# Substitutions in an antibody Fv against SdhE

The starting design is an antibody Fv that sits against helices and a connecting loop of SdhE, an FAD assembly factor from Gammaproteobacteria. Every structure and binding effect here is computed rather than measured.

Target sequence: MRELDRLLERWLEQGWRASPTDEREAFLRLLDSEDDRLWKWFLGHERSDDPQVDALVQRIRSLPH

Starting design: VH: QVQLVQSGAEVKKPGASVKVSCKASGYTSTLVQINWMRQAPGQGLEWMGWIFFGIGVTKYADKFQGRVTFTLDTSISTAYMELSRLRSDDTAVYYCARRVIMSPPYFAYWGQGTLVTVSS VL: DVVMTQSPLSLPVTLGQPASISCRSSQSLLYSDGNNYLHWYLQKPGQSPQLLIYKASNRFSGVPDRFSGSGSGTDFTLKISRVEAEDVGVYYCMQSFENPRTFGQGTKLEIK

Computed backbone of the complex, before any changes:
Amino acid sequence: MRELDRLLERWLEQGWRASPTDEREAFLRLLDSEDDRLWKWFLGHERSDDPQVDALVQRIRSLPH
Amino acid sequence: QVQLVQSGAEVKKPGASVKVSCKASGYTSTLVQINWMRQAPGQGLEWMGWIFFGIGVTKYADKFQGRVTFTLDTSISTAYMELSRLRSDDTAVYYCARRVIMSPPYFAYWGQGTLVTVSS
Amino acid sequence: DVVMTQSPLSLPVTLGQPASISCRSSQSLLYSDGNNYLHWYLQKPGQSPQLLIYKASNRFSGVPDRFSGSGSGTDFTLKISRVEAEDVGVYYCMQSFENPRTFGQGTKLEIK
């Protein structure tokens, strides 16, 4: 894969440095998550029950390619 | 084809610091998280934390917060673990293990281990 | 921290016989997605740990089918249907449900 890897890489390049502190902390919790959960979140099959992580996932998913 | 090659054994005195390297090769993703574990003689494995190659962010287990520092040199695909103010109970084999984000299973690939001995 | 308790700690087995290793966690490892975040590793003498079973019951690539994992929640079992000489080493369970990641104390399997 694939499209999801590229999406996350784009956010790291374009969005990370401008992110507020709470979004950066949410990213650290996202990186602690099991890969199966990350897959389901980024494919839209499941939402994180952590509101800040969910908001971050939706922001990353919405990035233009 | 993933390989994690660690630096050689170290002998240190209490109060010193040690820096262990972990060179990762054979991967095609930039979404690499290097996790560090240790194993004291006759003991089980203990997770120390991770560093994410993409932007160099780190997570430390609470037990090691303030004594351990993870760094990286992306030009040579190498992660480093530095443990300071060493005590005799820090004697252990230190392992790195690779996780690629969204590429399960993770912790499938481990370095060979680095023995760090702390003695008076 | 999640405490992982293995039994037995020492497991002498006759070649060709079955072996069973238990792992119990201090809290449920079953997540709302239906997965149990419990994994099994083998550390052969002089080697680093190698993954055998992930998420309680999934064999990692290249692991012989004589290895199987089962269980849910707080109680998990690793089974070897017929022990071979190459199976000697220390077996660890590990939970990835929450930080810090924690391991069981290990089960040393030996041929008697």
């Amino acid at each position: 894969m694939r499209e999801l890897d590229r999406l996350l890489e784009r956010w790291l390049e374009q969005g990370w440095r401008a992110s507020p502190t709470d979004e950066r902390e949410a990213f650290l919790r996202l990186l602690d998550s099991e890969d199966d959960r990350l897959w389901k979140w980024f494919l839209g099959h499941e939402r994180s029950d952590d509101p800040q992580v969910d908001a971050l996932v939706q922001r990353i998913r919405s990035l233009p390619h | 084809q993933v390989q994690l090659v660690q630096s050689g054994a170290e002998v240190k005195k209490p109060g010193a610091s040690v820096k262990v390297s972990c060179k990762a090769s054979g991967y095609t993703s930039t979404l690499v998280q290097i996790n560090w574990m240790r194993q004291a003689p006759g003991q089980g494995l203990e997770w120390m934390g991770w560093i994410f190659f993409g932007i160099g962010v780190t997570k430390y287990a609470d037990k090691f917060q303030g004594r351990v520092t993870f760094t990286l040199d992306t030009s040579i695909s190498t992660a480093y673990m530095e443990l300071s103010r060493l005590r005799s109970d820090d004697t252990a084999v230190y392992y790195c293990a690779r996780r690629v984000i969204m590429s399960p299973p993770y912790f499938a690939y481990w370095g060979q281990g680095t023995l760090v001995t702390v003695s008076s | 921290d999640v405490v992982m308790t293995q039994s037995p700690l020492s497991l002498p087995v006759t070649l060709g016989q079955p072996a069973s290793i238990s792992c119990r966690s201090s809290q449920s490892l079953l997540y709302s997605d239906g997965n149990n975040y419990l994994h099994w590793y083998l550390q052969k003498p002089g080697q680093s740990p190698q993954l055998l079973i992930y998420k309680a019951s999934n064999r990692f690539s290249g692991v012989p089918d004589r290895f199987s994992g089962s269980g849910s929640g707080t109680d998990f079992t690793l089974k070897i249907s017929r022990v071979e000489a190459e199976d000697v080493g220390v077996y660890y369970c590990m939970q990835s449900f929450e930080n810090p990641r924690t391991f069981g104390q290990g089960t040393k399997l030996e041929i008697k």

Binder residues are marked HC (heavy chain) or LC (light chain), and unmarked residues belong to the target. Numbering is sequential along each chain.

HC Phe52, HC Ile55 and HC Val57 cover a hydrophobic patch formed by Leu12, Trp16, Phe27, Leu28 and Leu31, while HC Met102 lies among Leu4, Leu38, Trp39 and Phe42. Both chains meet an acidic stretch, where HC Lys59 pairs with Asp32, HC Arg99 with Asp35 and LC Lys55 with Asp36. Each trial modifies the best design so far, called the template.

## Trial 1: HC Ile55 to Thr and HC Met102 to Leu

The thing to know about HC Ile55 to Thr with HC Met102 to Leu is that the pair leaves predicted binding about the same. HC Thr55 keeps Leu12 and Trp16 but loses Phe27. HC Leu102 picks up Leu8 while giving up Phe42 and the backbone hydrogen bonds to Arg2 and Asp35. The template is unchanged.

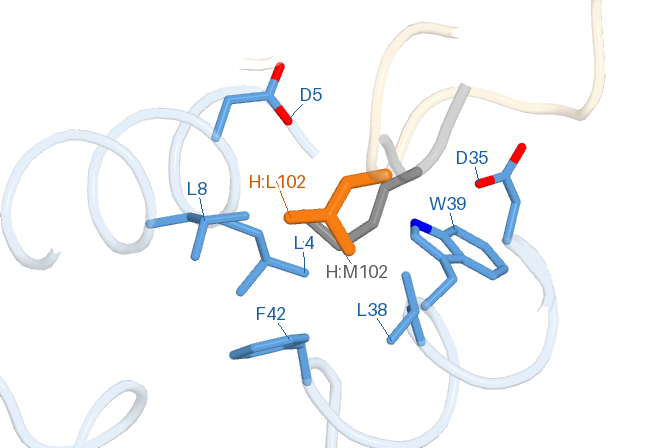
HC Met102 to Leu among Leu4, Leu8, Leu38, Trp39 and Phe42, with the old side chain gray, the new one orange and target residues blue. Dashes in these pictures mark polar contacts in a single prediction; the discussion ignores those that don't recur across predictions.

## Trial 2: HC Trp50 to Tyr and HC Arg99 to Lys

If HC Trp50 becomes Tyr and HC Arg99 becomes Lys, the binder is predicted to bind worse. In the template, HC Trp50 rests against Leu31 and hydrogen-bonds to Asp32, while HC Arg99 bonds to Asp35 and the backbone of Leu31 and Ser33. The variant cannot be placed reliably, and either conservative substitution could be responsible. Neither is kept.

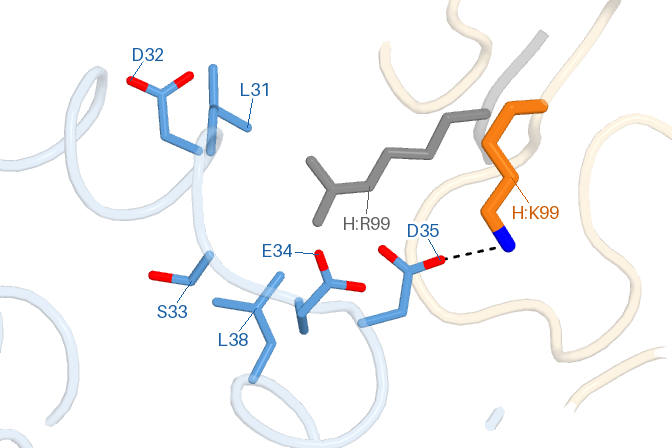
HC Arg99 to Lys beside Leu31, Ser33 and Asp35.

## Trial 3: HC Ile55 to Thr

Against the template, the HC Ile55 to Thr variant wins on predicted affinity. The smaller side chain keeps Trp16 and lets go of Leu12 and Phe27, which does not explain the gain. Elsewhere, LC Asn35 gains a hydrogen bond to Asp36, although LC Asp33 now brings a like charge near that residue.

This variant becomes the template. In hindsight, HC Leu102 probably cancelled the benefit in trial 1.

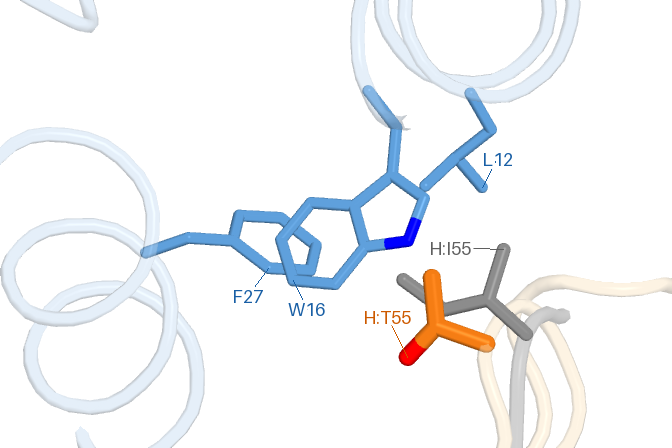
HC Ile55 to Thr beside Leu12, Trp16 and Phe27.

## Trial 4: HC Val100 to Gln

Within the binder, the HC Val100 to Gln substitution does not appreciably alter computed affinity. Both side chains only graze Asp35, so the new amide finds no steady partner. The salt bridge from HC Lys59 to Asp32 disappears without evident cost. The template keeps valine.

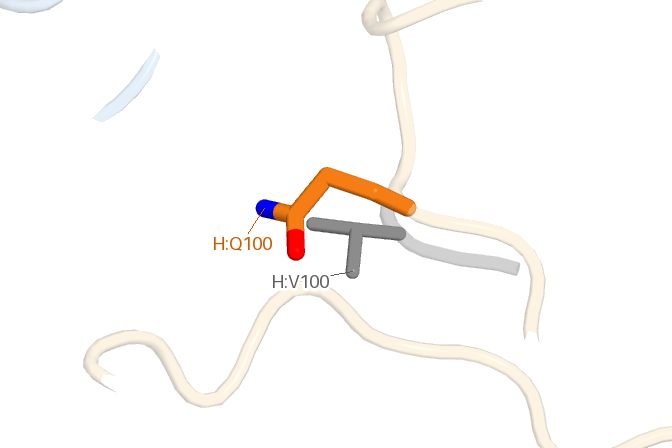
HC Val100 to Gln, with no target residue near enough to draw.

## Trial 5: HC Thr55 to Phe and LC Tyr31 to Trp

Assessed with HC Thr55 to Phe and LC Tyr31 to Trp, the binder falls far below the template in predicted affinity. Beforehand, HC Thr55 touches Trp16, and LC Tyr31 lies against Arg37 and hydrogen-bonds to Glu46. No dependable pose emerges afterward. Both substitutions add bulk, so crowding at either site is plausible, and both are dropped.

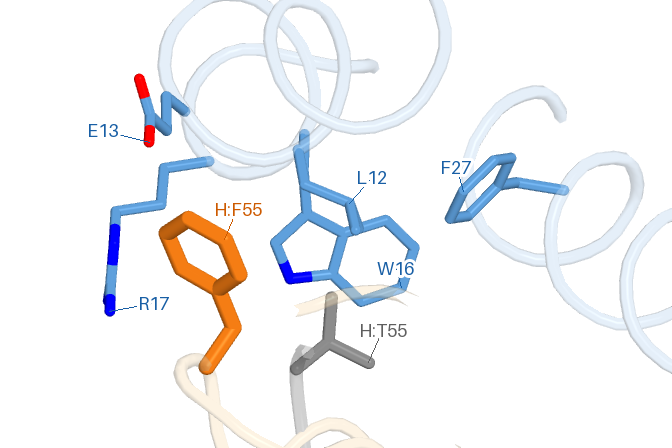
HC Thr55 to Phe near Leu12, Glu13, Trp16, Arg17 and Phe27.

## Trial 6: HC Ser29 to Asp

The point about HC Ser29 to Asp is that it greatly weakens the predicted interaction. The serine only brushes Glu9, and the variant's placement is uncertain. Repulsion between the new carboxylate and Glu9 is a reasonable guess, since charges act beyond direct contact. Serine stays.

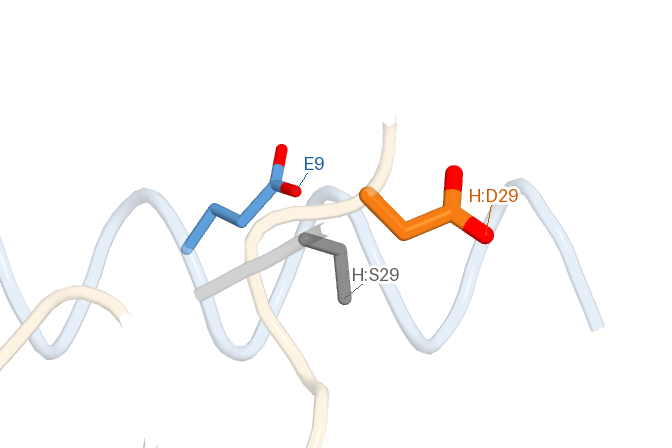
HC Ser29 to Asp near Glu9.

## Trial 7: HC Thr58 to Tyr

If HC Thr58 is changed to Tyr, the binder is expected to bind about equally well. Threonine scarcely reaches Leu28, and the larger ring does no more. Although both of its neighbors in the chain engage the target, this position appears peripheral. The template stands.

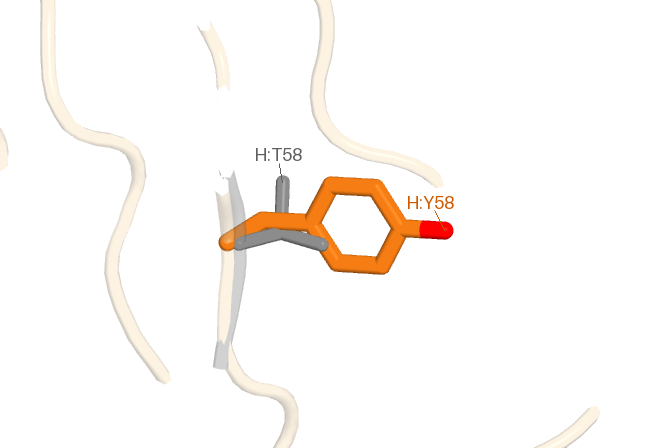
HC Thr58 to Tyr, with no target residue close enough to show.

## Trial 8: HC Ser103 to Asp

Against the template, the HC Ser103 to Asp variant loses on predicted affinity. The serine makes only glancing contact with Asp35, and the variant has no trustworthy pose to inspect. As in trial 6, an acid introduced beside a target acid suggests repulsion. The substitution is set aside.

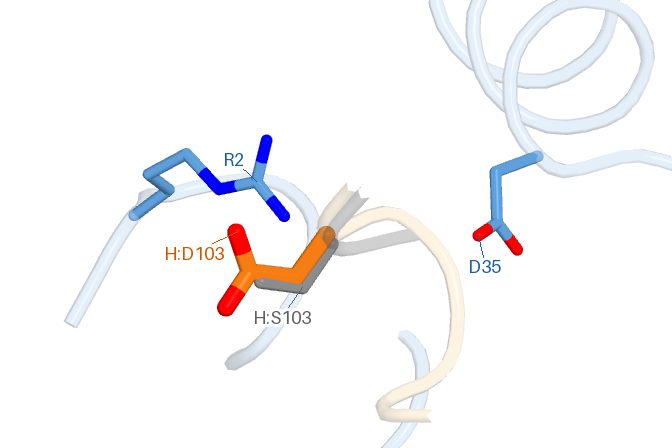
HC Ser103 to Asp near Arg2 and Asp35.

## Trial 9: HC Thr55 to Val and LC Asp33 to Lys

Within the binder, HC Thr55 to Val and LC Asp33 to Lys together greatly increase predicted affinity. Valine replaces threonine's hydroxyl with a methyl group, keeping Trp16 and regaining Leu12. LC Asp33 forms a salt bridge with Lys40 but sits near the like-charged Asp36, whereas its lysine replacement has no steady contact.

Elsewhere, HC Thr30 gains a hydrogen bond to Glu9, LC Tyr37 bonds to Asp36 and HC Tyr106 settles against Glu34, while LC Lys55 loses its packing against Asp36. Better hydrophobic contact and relief of repulsion may both contribute, but neither is tested alone. Both substitutions enter the template.

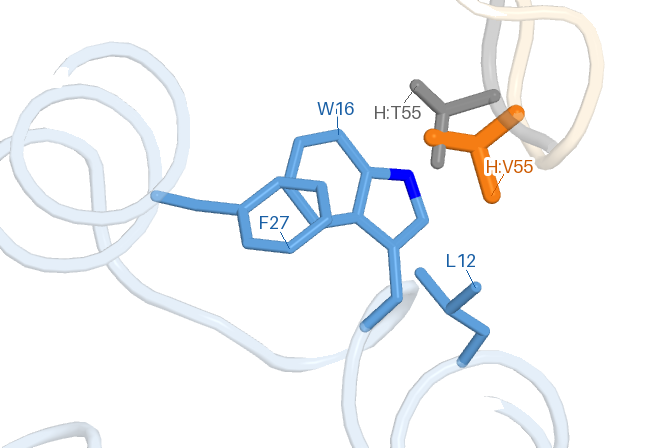
HC Thr55 to Val beside Leu12, Trp16 and Phe27.

## Trial 10: LC Ser96 to Ala

Assessed with LC Ser96 to Ala, the binder underperforms the template in modelled binding. Serine hydrogen-bonds to Glu34, while alanine lacks the hydroxyl and hardly meets that residue. The missing bond is the likely cost, and serine is retained.

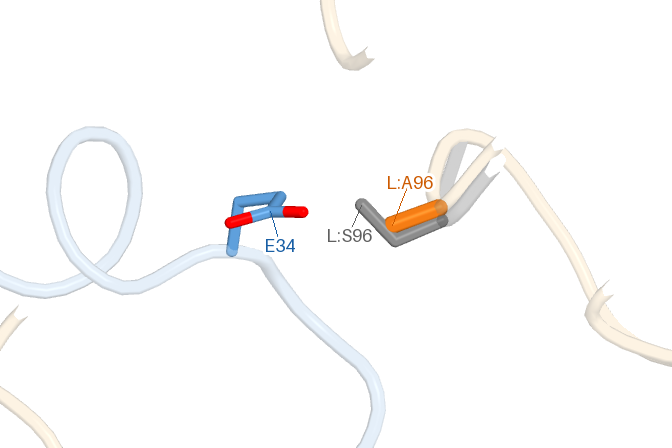
LC Ser96 to Ala beside Glu34.

## Trial 11: HC Val55 to Ile and LC Asn99 to Arg

The thing to know about HC Val55 to Ile with LC Asn99 to Arg is that the pair sharply weakens predicted binding. Locally both look attractive: isoleucine adds Phe27 to its contacts, and arginine turns a hydrogen bond with Asp32 into a salt bridge. However, HC Lys59 loses its own bridge to Asp32, and LC Asn35 loses its bond to Asp36.

The arginine may simply displace an existing partner, though HC Lys59 loses that bridge harmlessly in trial 4. The contacts do not fully explain so large a drop, and neither substitution is kept.

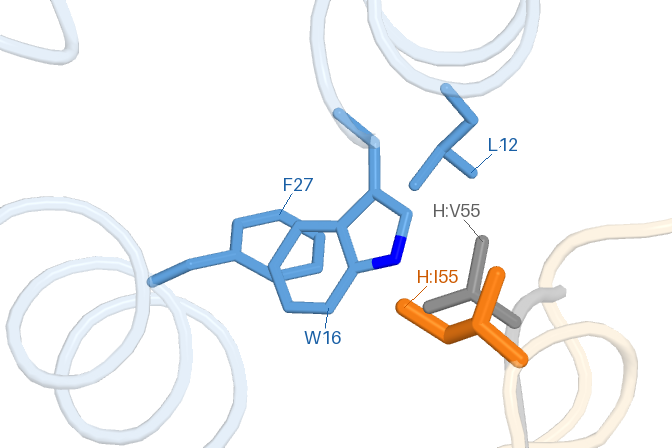
HC Val55 to Ile beside Leu12, Trp16 and Phe27.

## Trial 12: HC Met102 to Gly

If HC Met102 is changed to Gly, the binder is predicted to bind far worse. In the current template, methionine nestles among Leu4, Leu8, Leu38, Trp39 and Phe42, with backbone hydrogen bonds to Asp35 and Trp39. Glycine retains only faint contacts, and HC Thr30 loses its bond to Glu9. Removing the side chain probably empties a hydrophobic pocket and may loosen the loop. The template is unchanged.

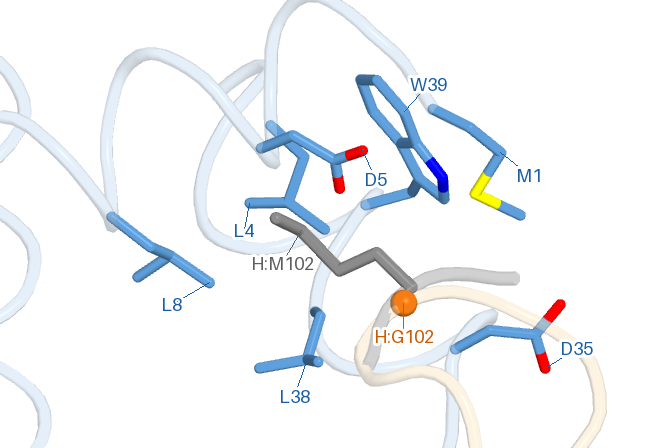
HC Met102 to Gly among Leu4, Leu8, Asp35, Leu38 and Trp39.

## Trial 13: HC Arg99 to Asp

Against the template, the HC Arg99 to Asp variant loses heavily on computed affinity. Arginine pairs with Asp35 and hydrogen-bonds to the backbone of Leu31 and Ser33. The variant's pose is unresolved, but aspartate cannot donate those bonds and would be expected to repel Asp35. Arginine stays.

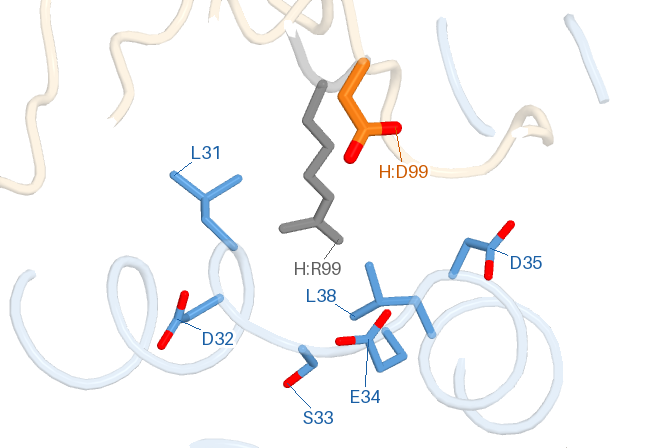
HC Arg99 to Asp beside Leu31, Ser33 and Asp35.

## Trial 14: HC Met102 to Phe

Within the binder, the HC Met102 to Phe substitution increases predicted affinity. Phenylalanine preserves methionine's hydrophobic contacts and the backbone bonds to Asp35 and Trp39, and it also reaches Asp5. A broad, rigid ring plausibly fills this pocket better than flexible methionine or shorter leucine. The substitution joins the template.

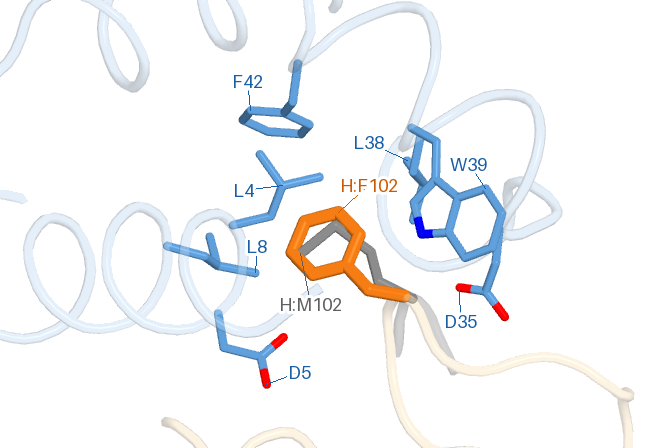
HC Met102 to Phe among Leu4, Asp5, Leu8, Leu38, Trp39 and Phe42.

## Trial 15: LC Ser32 to Gln

Assessed with LC Ser32 to Gln, the binder is predicted to perform like the template. Serine just skims Lys40, whereas the longer glutamine hydrogen-bonds to Glu46. Meanwhile LC Asn35 loses its bond to Asp36, so gain and loss may cancel. The substitution is not carried forward.

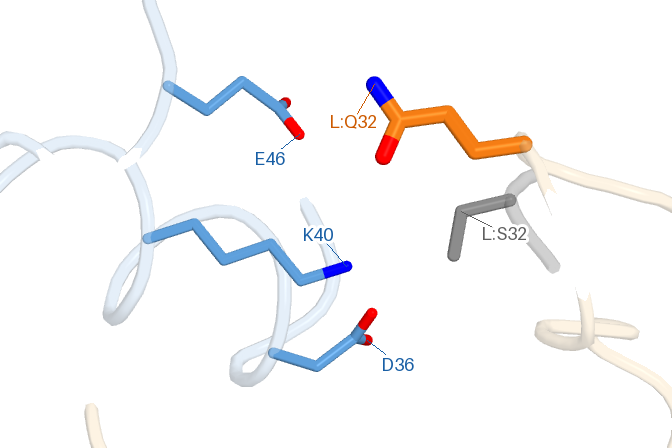
LC Ser32 to Gln near Asp36, Lys40 and Glu46.

## Trial 16: HC Ser29 to Thr

The point about HC Ser29 to Thr is that it leaves the predicted interaction much as it was. Serine lightly touches Asp5 in this template, and threonine forms a hydrogen bond to Glu9. That bond may do little more than replace one with water. The template keeps serine.

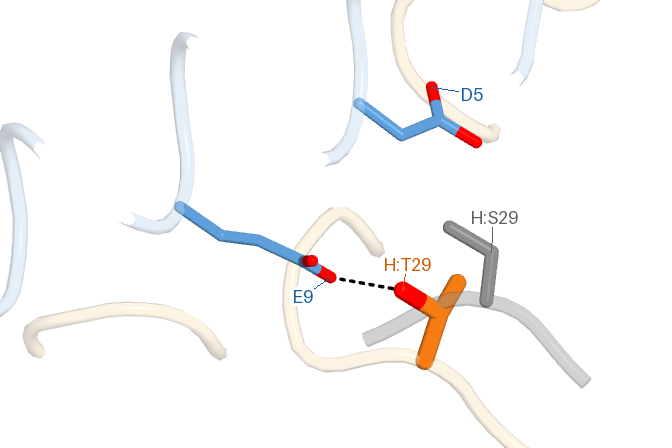
HC Ser29 to Thr near Asp5 and Glu9.

## The final design

The best design overall comes from trial 14. It differs from the start by HC Ile55 to Val, HC Met102 to Phe and LC Asp33 to Lys. Its predicted binding is far better than the start's, and its interface is modelled with confidence.

Final design: VH: QVQLVQSGAEVKKPGASVKVSCKASGYTSTLVQINWMRQAPGQGLEWMGWIFFGVGVTKYADKFQGRVTFTLDTSISTAYMELSRLRSDDTAVYYCARRVIFSPPYFAYWGQGTLVTVSS VL: DVVMTQSPLSLPVTLGQPASISCRSSQSLLYSKGNNYLHWYLQKPGQSPQLLIYKASNRFSGVPDRFSGSGSGTDFTLKISRVEAEDVGVYYCMQSFENPRTFGQGTKLEIK

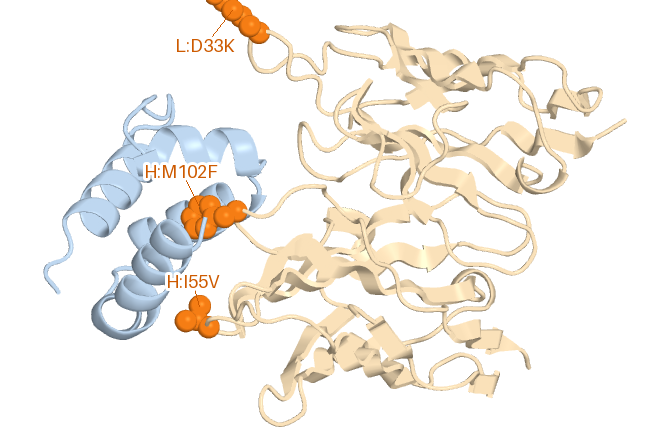
The final complex, with the target pale blue, the binder pale orange and the side chains that differ from the start as orange spheres.

## What this target wants from a binder

The predictions favor a large hydrophobic side chain at HC position 102, in the pocket lined by Leu4, Leu8, Leu38, Trp39 and Phe42. Phenylalanine does best of those tried. On the other hydrophobic patch, HC Trp50, HC Phe52 and HC Val57 supply packing, and HC position 55 seems to suit a compact residue. Threonine beats isoleucine there, and valine appears in the best design, although it is never tested alone.

Along the acidic stretch from Asp32 to Asp36, the predictions favor well-placed positive charges and hydrogen-bond donors, with the clearest support for HC Arg99 and the hydroxyl of LC Ser96. The best design also has lysine in place of aspartate at LC position 33.

They disfavor aspartate at HC positions 29, 99 and 103, and glycine at HC position 102. Extra bulk at HC position 55 fares poorly when paired with tryptophan at LC position 31 or arginine at LC position 99. New hydrogen bonds at the rim bring no clear predicted gain, so filling the pocket and preserving the existing polar contacts come first.